# Side-chain swaps in a minibinder for a bacterial PIN domain protein

The target is a bacterial PIN domain-containing protein.

Target sequence: MRLLISDANVLIDIEEGELVPVLFQLPHRIATPDILFFDELESHHPELPEAGLELLPMSGDLIDEAGRQAAVHSAPSRYDMLALVLAREQECVLLTGDNPLRKLASEQGVEVHGTLWLVEQMIGEMLLSRDAARAAYERMRSRGSRLPWEKAFRRLERL

Starting binder: MSRDERLLELLERLFGYMAAADFRKFGEVAREIRELLEEMRGELSRYPELREAVARYLESGRYLDYRRAERIYERVMGREERRR

Folding the sequences together gives this model.
């Protein structure tokens, strides 16, 4: 069982695809910084903690580190920097689809994955069929998720 | 300036930096508050509930403890406004 720290957009993608119950059946702990949840997710996605999302505390030292990094790396959002710093401190996977954040995380030795990888984990755990994954991607797309759709469906066909 | 008054001044900045998502300045002020609370150890406080709530947040890092400290701060400042 692994700890996975998610940014807001990956969690929103999963909710838009109606995959929240499947997400929390994975043999992983899924978490986000508590500040991020309350400031970015609570108003429109208040059910995530009850569904299984862990809200992790952020010490003042970690918040300071995130702020220092945000001062020199302008492309990732300030809340995304909280997720990166927490994932690095916890030595765990960061879930994000944001290319600037993925690049920065990789440069810092943080294992990084996105929404497509997460859906493929669900298929690999036999929790989601390929047809159900295709339907979930269609829901995400129709609801405004910004994913590489040609790549997503192509990878799905190769499973 | 008393330590209690200094604490209120620092908390005003702390809450403002969080609202602005200025995490660098938030972290800097949080360290300053932690140091002040250490200096206040064993001293009587005019705002014991606030001091306890702030200390709890700084120890736990939990955002809900932060929000509790903020609500207590707002009540303290409301009482001080009425005394003027």
């Amino acid at each position: 069982m692994r700890l996975l720290i998610s940014d807001a957009n990956v969690l929103i993608d999963i909710e838009e695809g109606e995959l929240v119950p499947v997400l929390f059946q994975l043999p992983h702990r899924i978490a986000t910084p508590d500040i991020l949840f309350f400031d970015e997710l609570e108003s429109h996605h208040p059910e995530l903690p009850e569904a299984g999302l862990e809200l992790l505390p952020m010490s003042g030292d970690l918040i300071d580190e995130a702020g220092r990094q945000a001062a020199v790396h302008s492309a990732p959002s300030r809340y995304d920097m909280l997720a990166l710093v927490l994932a690095r401190e916890q030595e765990c996977v960061l879930l994000t689809g944001d290319n600037p954040l993925r690049k920065l995380a990789s440069e810092q030795g943080v294992e990084v994955h996105g929404t497509l990888w997460l859906v493929e984990q669900m298929i690999g755990e036999m929790l989601l069929s390929r047809d159900a994954a295709r339907a979930a991607y269609e829901r995400m797309r129709s609801r405004g998720s910004r994913l590489p759709w040609e790549k997503a469906f192509r990878r799905l066909e190769r499973l | 300036m008393s330590r209690d008054e200094r604490l209120l001044e620092l908390l005003e900045r702390l809450f403002g930096y969080m609202a602005a998502a200025d995490f660098r300045k938030f972290g800097e002020v949080a360290r300053e508050i932690r140091e002040l609370l250490e200096e206040m150890r064993g001293e009587l406080s005019r705002y014991p509930e606030l001091r306890e709530a702030v200390a709890r947040y700084l120890e736990s890092g939990r955002y809900l403890d932060y929000r509790r400290a903020e609500r207590i701060y707002e009540r303290v400042m409301g009482r001080e406004e009425r005394r003027r």

All structures and binding effects here are inferred by computation, not observed.

## Binder helices 1 and 2 and their connecting loop

The mutant with Phe23 to Leu and Ser60 to Ile is predicted to be less able to bind than the starting design. Phe23, on helix 2, nestles among target Ile63, Arg78, Tyr79 and Leu82. Leucine no longer reaches that tyrosine, and binder Ala20 loses its backbone hydrogen bond to target Arg78. Ile60 adds packing against target Pro57, apparently too little to compensate.

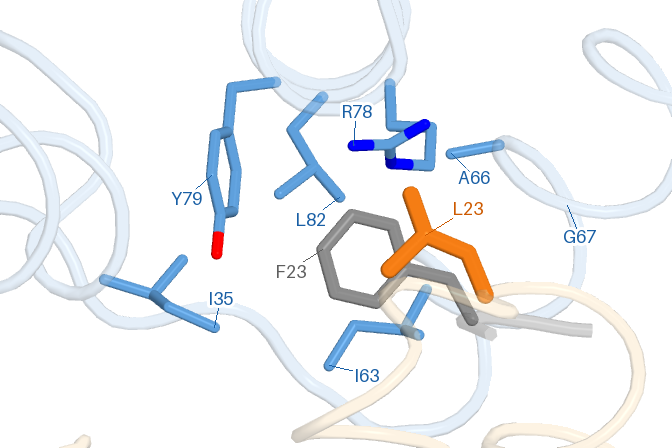
Phe23 to Leu near target Ile63, Arg78, Tyr79 and Leu82, with the old side chain gray, the new one orange and target residues blue. Dashes in these pictures mark polar contacts in a single prediction; the text counts only contacts that most of the models share.

The computed binding call for Met18 to Phe with Arg24 to Gln is a loss. Phe18 still rests on target Ile35, and Gln24 touches target Arg68 as well as Gly67. The Ala20 hydrogen bond disappears again, perhaps because the end of helix 1 shifts.

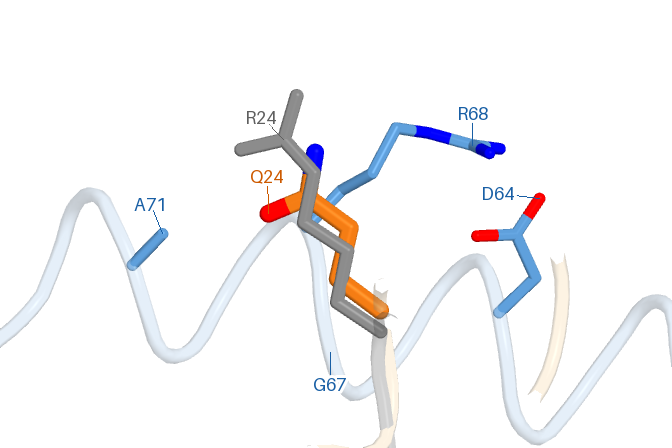
Arg24 to Gln beside target Asp64, Gly67 and Arg68.

For Ala21 to Gln with Phe23 to Arg, the model gives severely impaired binding. No reliable bound arrangement emerges. Both original residues lean on target Arg78 and Tyr79, and putting a positive charge into a largely hydrophobic site beside that arginine is a plausible cause.

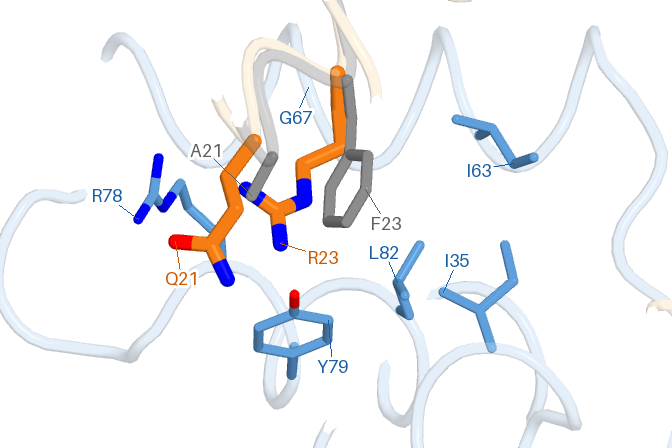
Phe23 to Arg and Ala21 to Gln, overlaid on the earlier pose near target Ile63, Arg78 and Tyr79.

Binding-wise, the mutant with Arg13 to Ile and Phe26 to Tyr is predicted to be impaired. Position 13 has no consistent target contact either way, and Tyr26 lies against target Ile63 as phenylalanine does. The contacts leave this loss unexplained.

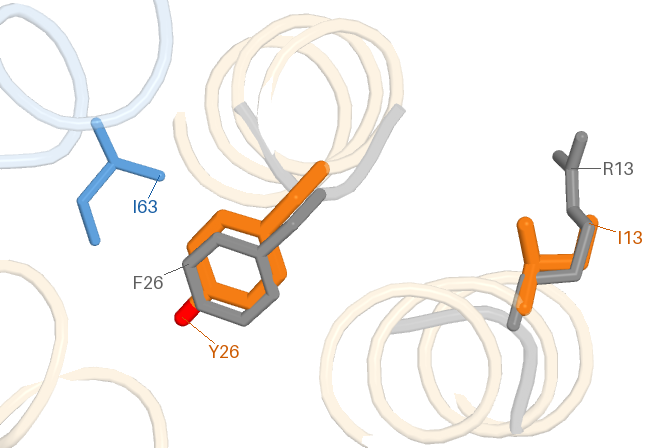
Phe26 to Tyr and Arg13 to Ile, with target Ile63.

Phe23 to Val with Gly27 to Leu is expected to leave the binder far less able to bind. The model cannot place this mutant with confidence. Valine is probably too short for the Phe23 site, while leucine may crowd the spot where Gly27 skims target Gly60 and Asp64.

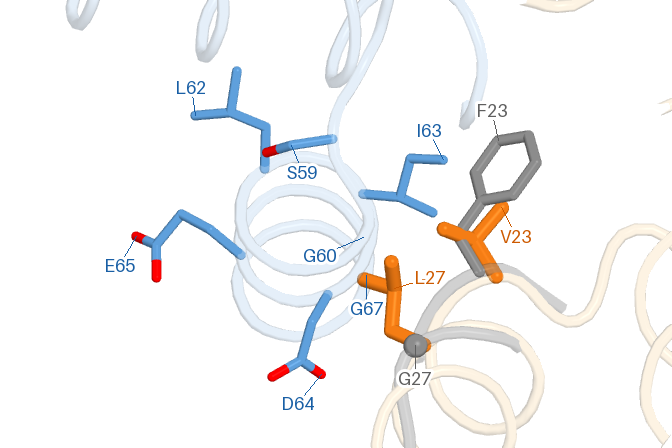
Phe23 to Val and Gly27 to Leu, overlaid on the earlier pose near target Gly60, Ile63 and Asp64.

The predicted call for Asp4 to Glu with Ala21 to Val is a gain. Position 4 makes no lasting target contact. In the loop, Val21 keeps alanine's backbone hydrogen bond to target Arg78 and its packing on target Arg78 and Tyr79. A slightly larger nonpolar group may cover that surface better, though neither swap is tested alone. This mutant becomes the working design.

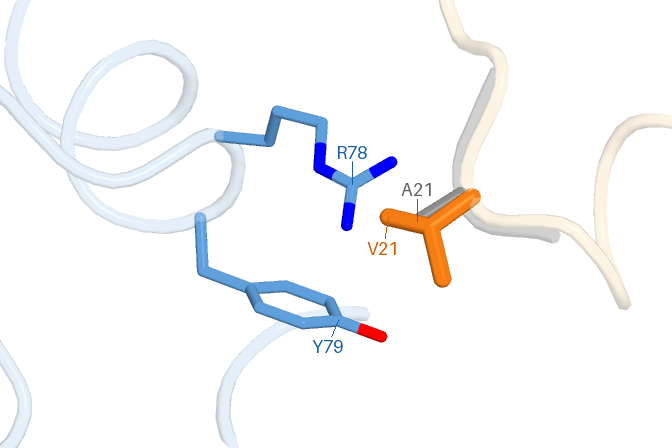
Ala21 to Val beside target Arg78 and Tyr79.

Val21 to Glu with Phe26 to Ile gives sharply impaired binding in the model. Glu21 gains a salt bridge to target Arg78 and a hydrogen bond to target Tyr79, but approaches the like-charged target Asp39. Ile26 still touches target Ile63. Meanwhile, binder Met18 leaves target Ile35 and the Ala20 hydrogen bond goes, so the new polar contacts seem to come at their neighbors' expense.

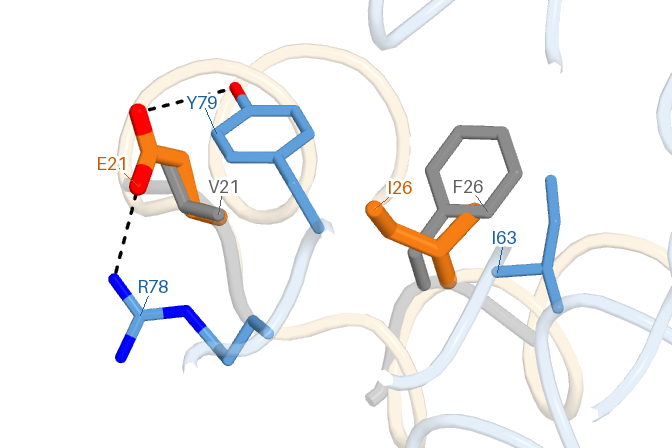
Val21 to Glu and Phe26 to Ile, with target Ile63, Arg78 and Tyr79.

## Helix 4, its preceding loop and the helix 2 face

Predicted binding is greatly impaired for Arg34 to Ile with Tyr63 to Lys. No convincing complex forms. Binder Arg34 has no consistent target contact in the working design, so suspicion falls on binder Tyr63. This helix 4 residue packs against target Asp34, Ile35 and Phe38, with a backbone hydrogen bond to the first and a hydrogen bond to target Asp39. Lysine would complement the acids but lacks the broad ring.

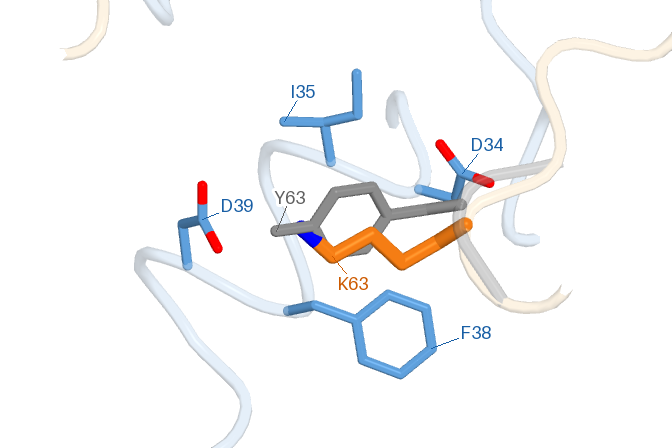
Tyr63 to Lys among target Asp34, Ile35, Phe38 and Asp39.

Arg24 to His with Gly61 to Ile is predicted to leave the binder better able to bind. Where arginine rests on target Gly67, His24 also packs on target Arg68 and hydrogen-bonds to target Asp64. Ile61 trades glycine's backbone hydrogen bond with target Met58 for packing along the target's Pro57, Met58 and Ser59 loop. Elsewhere, binder Arg31 gains a salt bridge to target Asp61, binder Arg67 gains one to target Glu42, and binder Tyr63 settles against target Asp39. Both swaps join the working design.

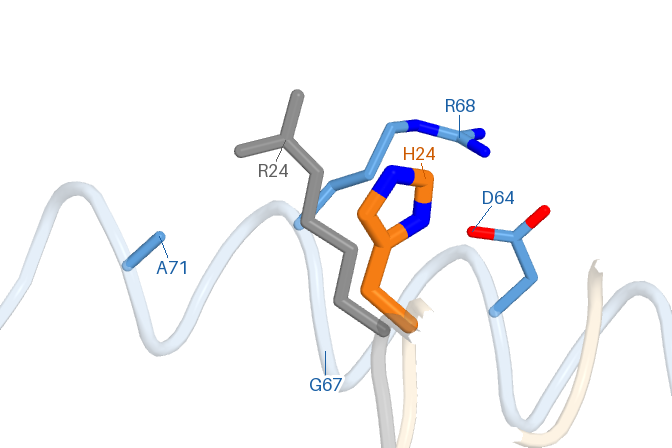
Arg24 to His beside target Asp64, Gly67 and Arg68.

The computed call for Phe26 to Tyr with Ile61 to Gly is a large loss. Gly61 recovers the backbone hydrogen bond but gives up the loop packing, suggesting that side-chain coverage matters more here. Tyr26 still touches target Ile63, but it appeared in an earlier loss and may share the blame.

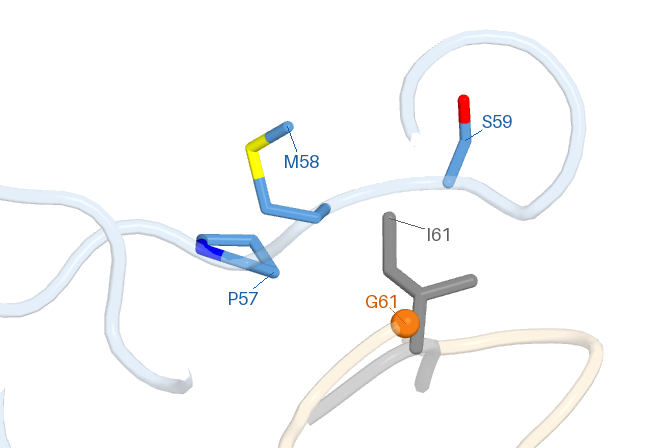
Ile61 to Gly beside target Pro57, Met58 and Ser59.

For Arg31 to Met with Leu64 to Tyr, modelled binding is severely impaired. The binder's placement becomes uncertain. Methionine cannot replace Arg31's salt bridges to target Asp61 and Asp64, and tyrosine may be too bulky where binder Leu64 meets target Phe38.

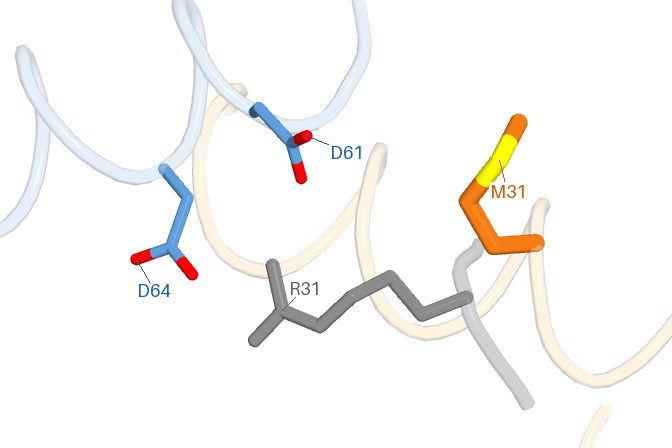
Arg31 to Met, overlaid on the earlier pose near target Asp61 and Asp64.

Binding-wise, Phe23 to Leu with Arg62 to Met is predicted to be much worse. Binder position 62 only grazes target Asp34 and Pro57 with either side chain. Leu23 again falls short of target Tyr79, strengthening the case for an aromatic ring here.

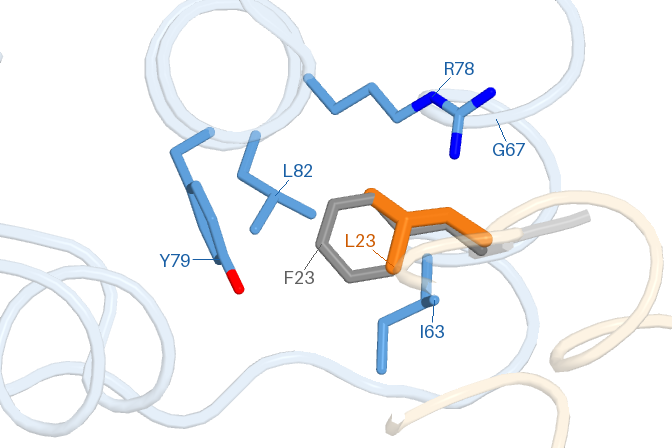
Phe23 to Leu among target Ile63, Arg78, Tyr79 and Leu82.

Val21 to Gly with His24 to Arg is expected to leave the binder much less able to bind. Gly21 only brushes target Arg78, losing valine's packing and backbone hydrogen bond, and Ala20's bond goes too. A more flexible loop may be responsible. Arg24 stays against target Gly67 and Arg68 but lacks histidine's hydrogen bond to target Asp64.

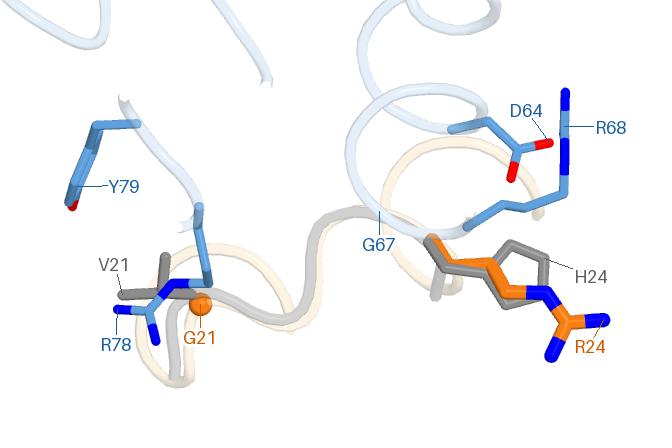
His24 to Arg and Val21 to Gly, with target Asp64, Arg68, Arg78 and Tyr79.

The predicted call for Phe26 to Arg with Glu28 to Asp is a heavy loss. No dependable docking remains. Binder Glu28 scarcely reaches target Asp64, so the likelier cause is the charge replacing Phe26's ring against hydrophobic target Ile63.

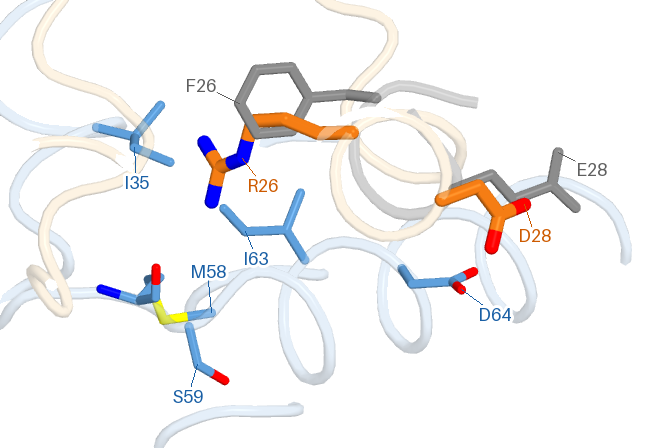
Phe26 to Arg and Glu28 to Asp, overlaid on the earlier pose near target Ile63 and Asp64.

## Behind the binding face

Tyr17 to Phe, Val29 to Ala, Ile33 to Val and Leu44 to Pro together give improved binding in the model. None of these positions, in helices 1 and 2 and a loop, holds a target contact before or after. Changes in the binder's own packing might help, but the contacts offer no explanation. All four swaps are kept.

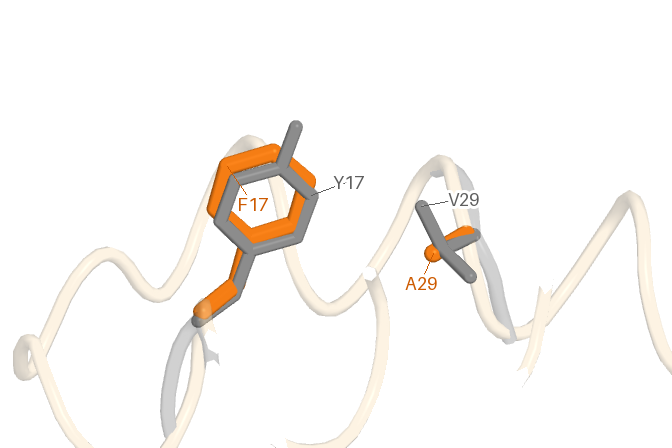
Tyr17 to Phe and Val29 to Ala, with no target residue close enough to draw.

## What the target wants

That mutant is the best overall, with a confidently modelled interface and far better predicted binding than the start. Alongside those four swaps it carries Asp4 to Glu, Ala21 to Val, Arg24 to His and Gly61 to Ile.

Final binder: MSREERLLELLERLFGFMAAVDFHKFGEAAREVRELLEEMRGEPSRYPELREAVARYLESIRYLDYRRAERIYERVMGREERRR

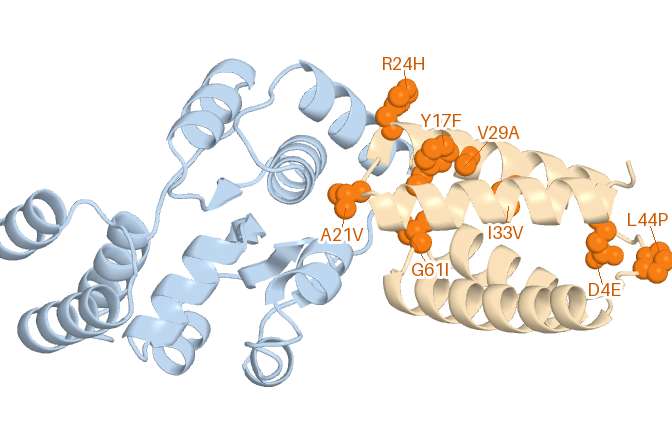
The final complex, with the target pale blue, the binder pale orange and side chains that differ from the start as orange spheres.

Swaps always came in groups, so individual preferences are inferences. The predictions favor phenylalanine at binder positions 23 and 26 against the patch around target Ile63, and a compact nonpolar residue such as valine at 21, with the backbones of 20 and 21 bonded to target Arg78. They favor binder Tyr63, Leu64 and Met18 over the surface around target Ile35 and Phe38, and binder Ile61 along the target's Pro57 loop. The target's acids suit polar partners: binder His24 for target Asp64, binder Arg31 for target Asp61 and Asp64, and binder Arg67, which in the final model pairs with target Asp39.

The predictions argue against shrinking binder Phe23, replacing Phe26 even with tyrosine, putting charge at 21, 23, 26 or 63, and using glycine at 21 or 61. A new salt bridge appears to be a poor trade when the surrounding packing and backbone hydrogen bonds are lost.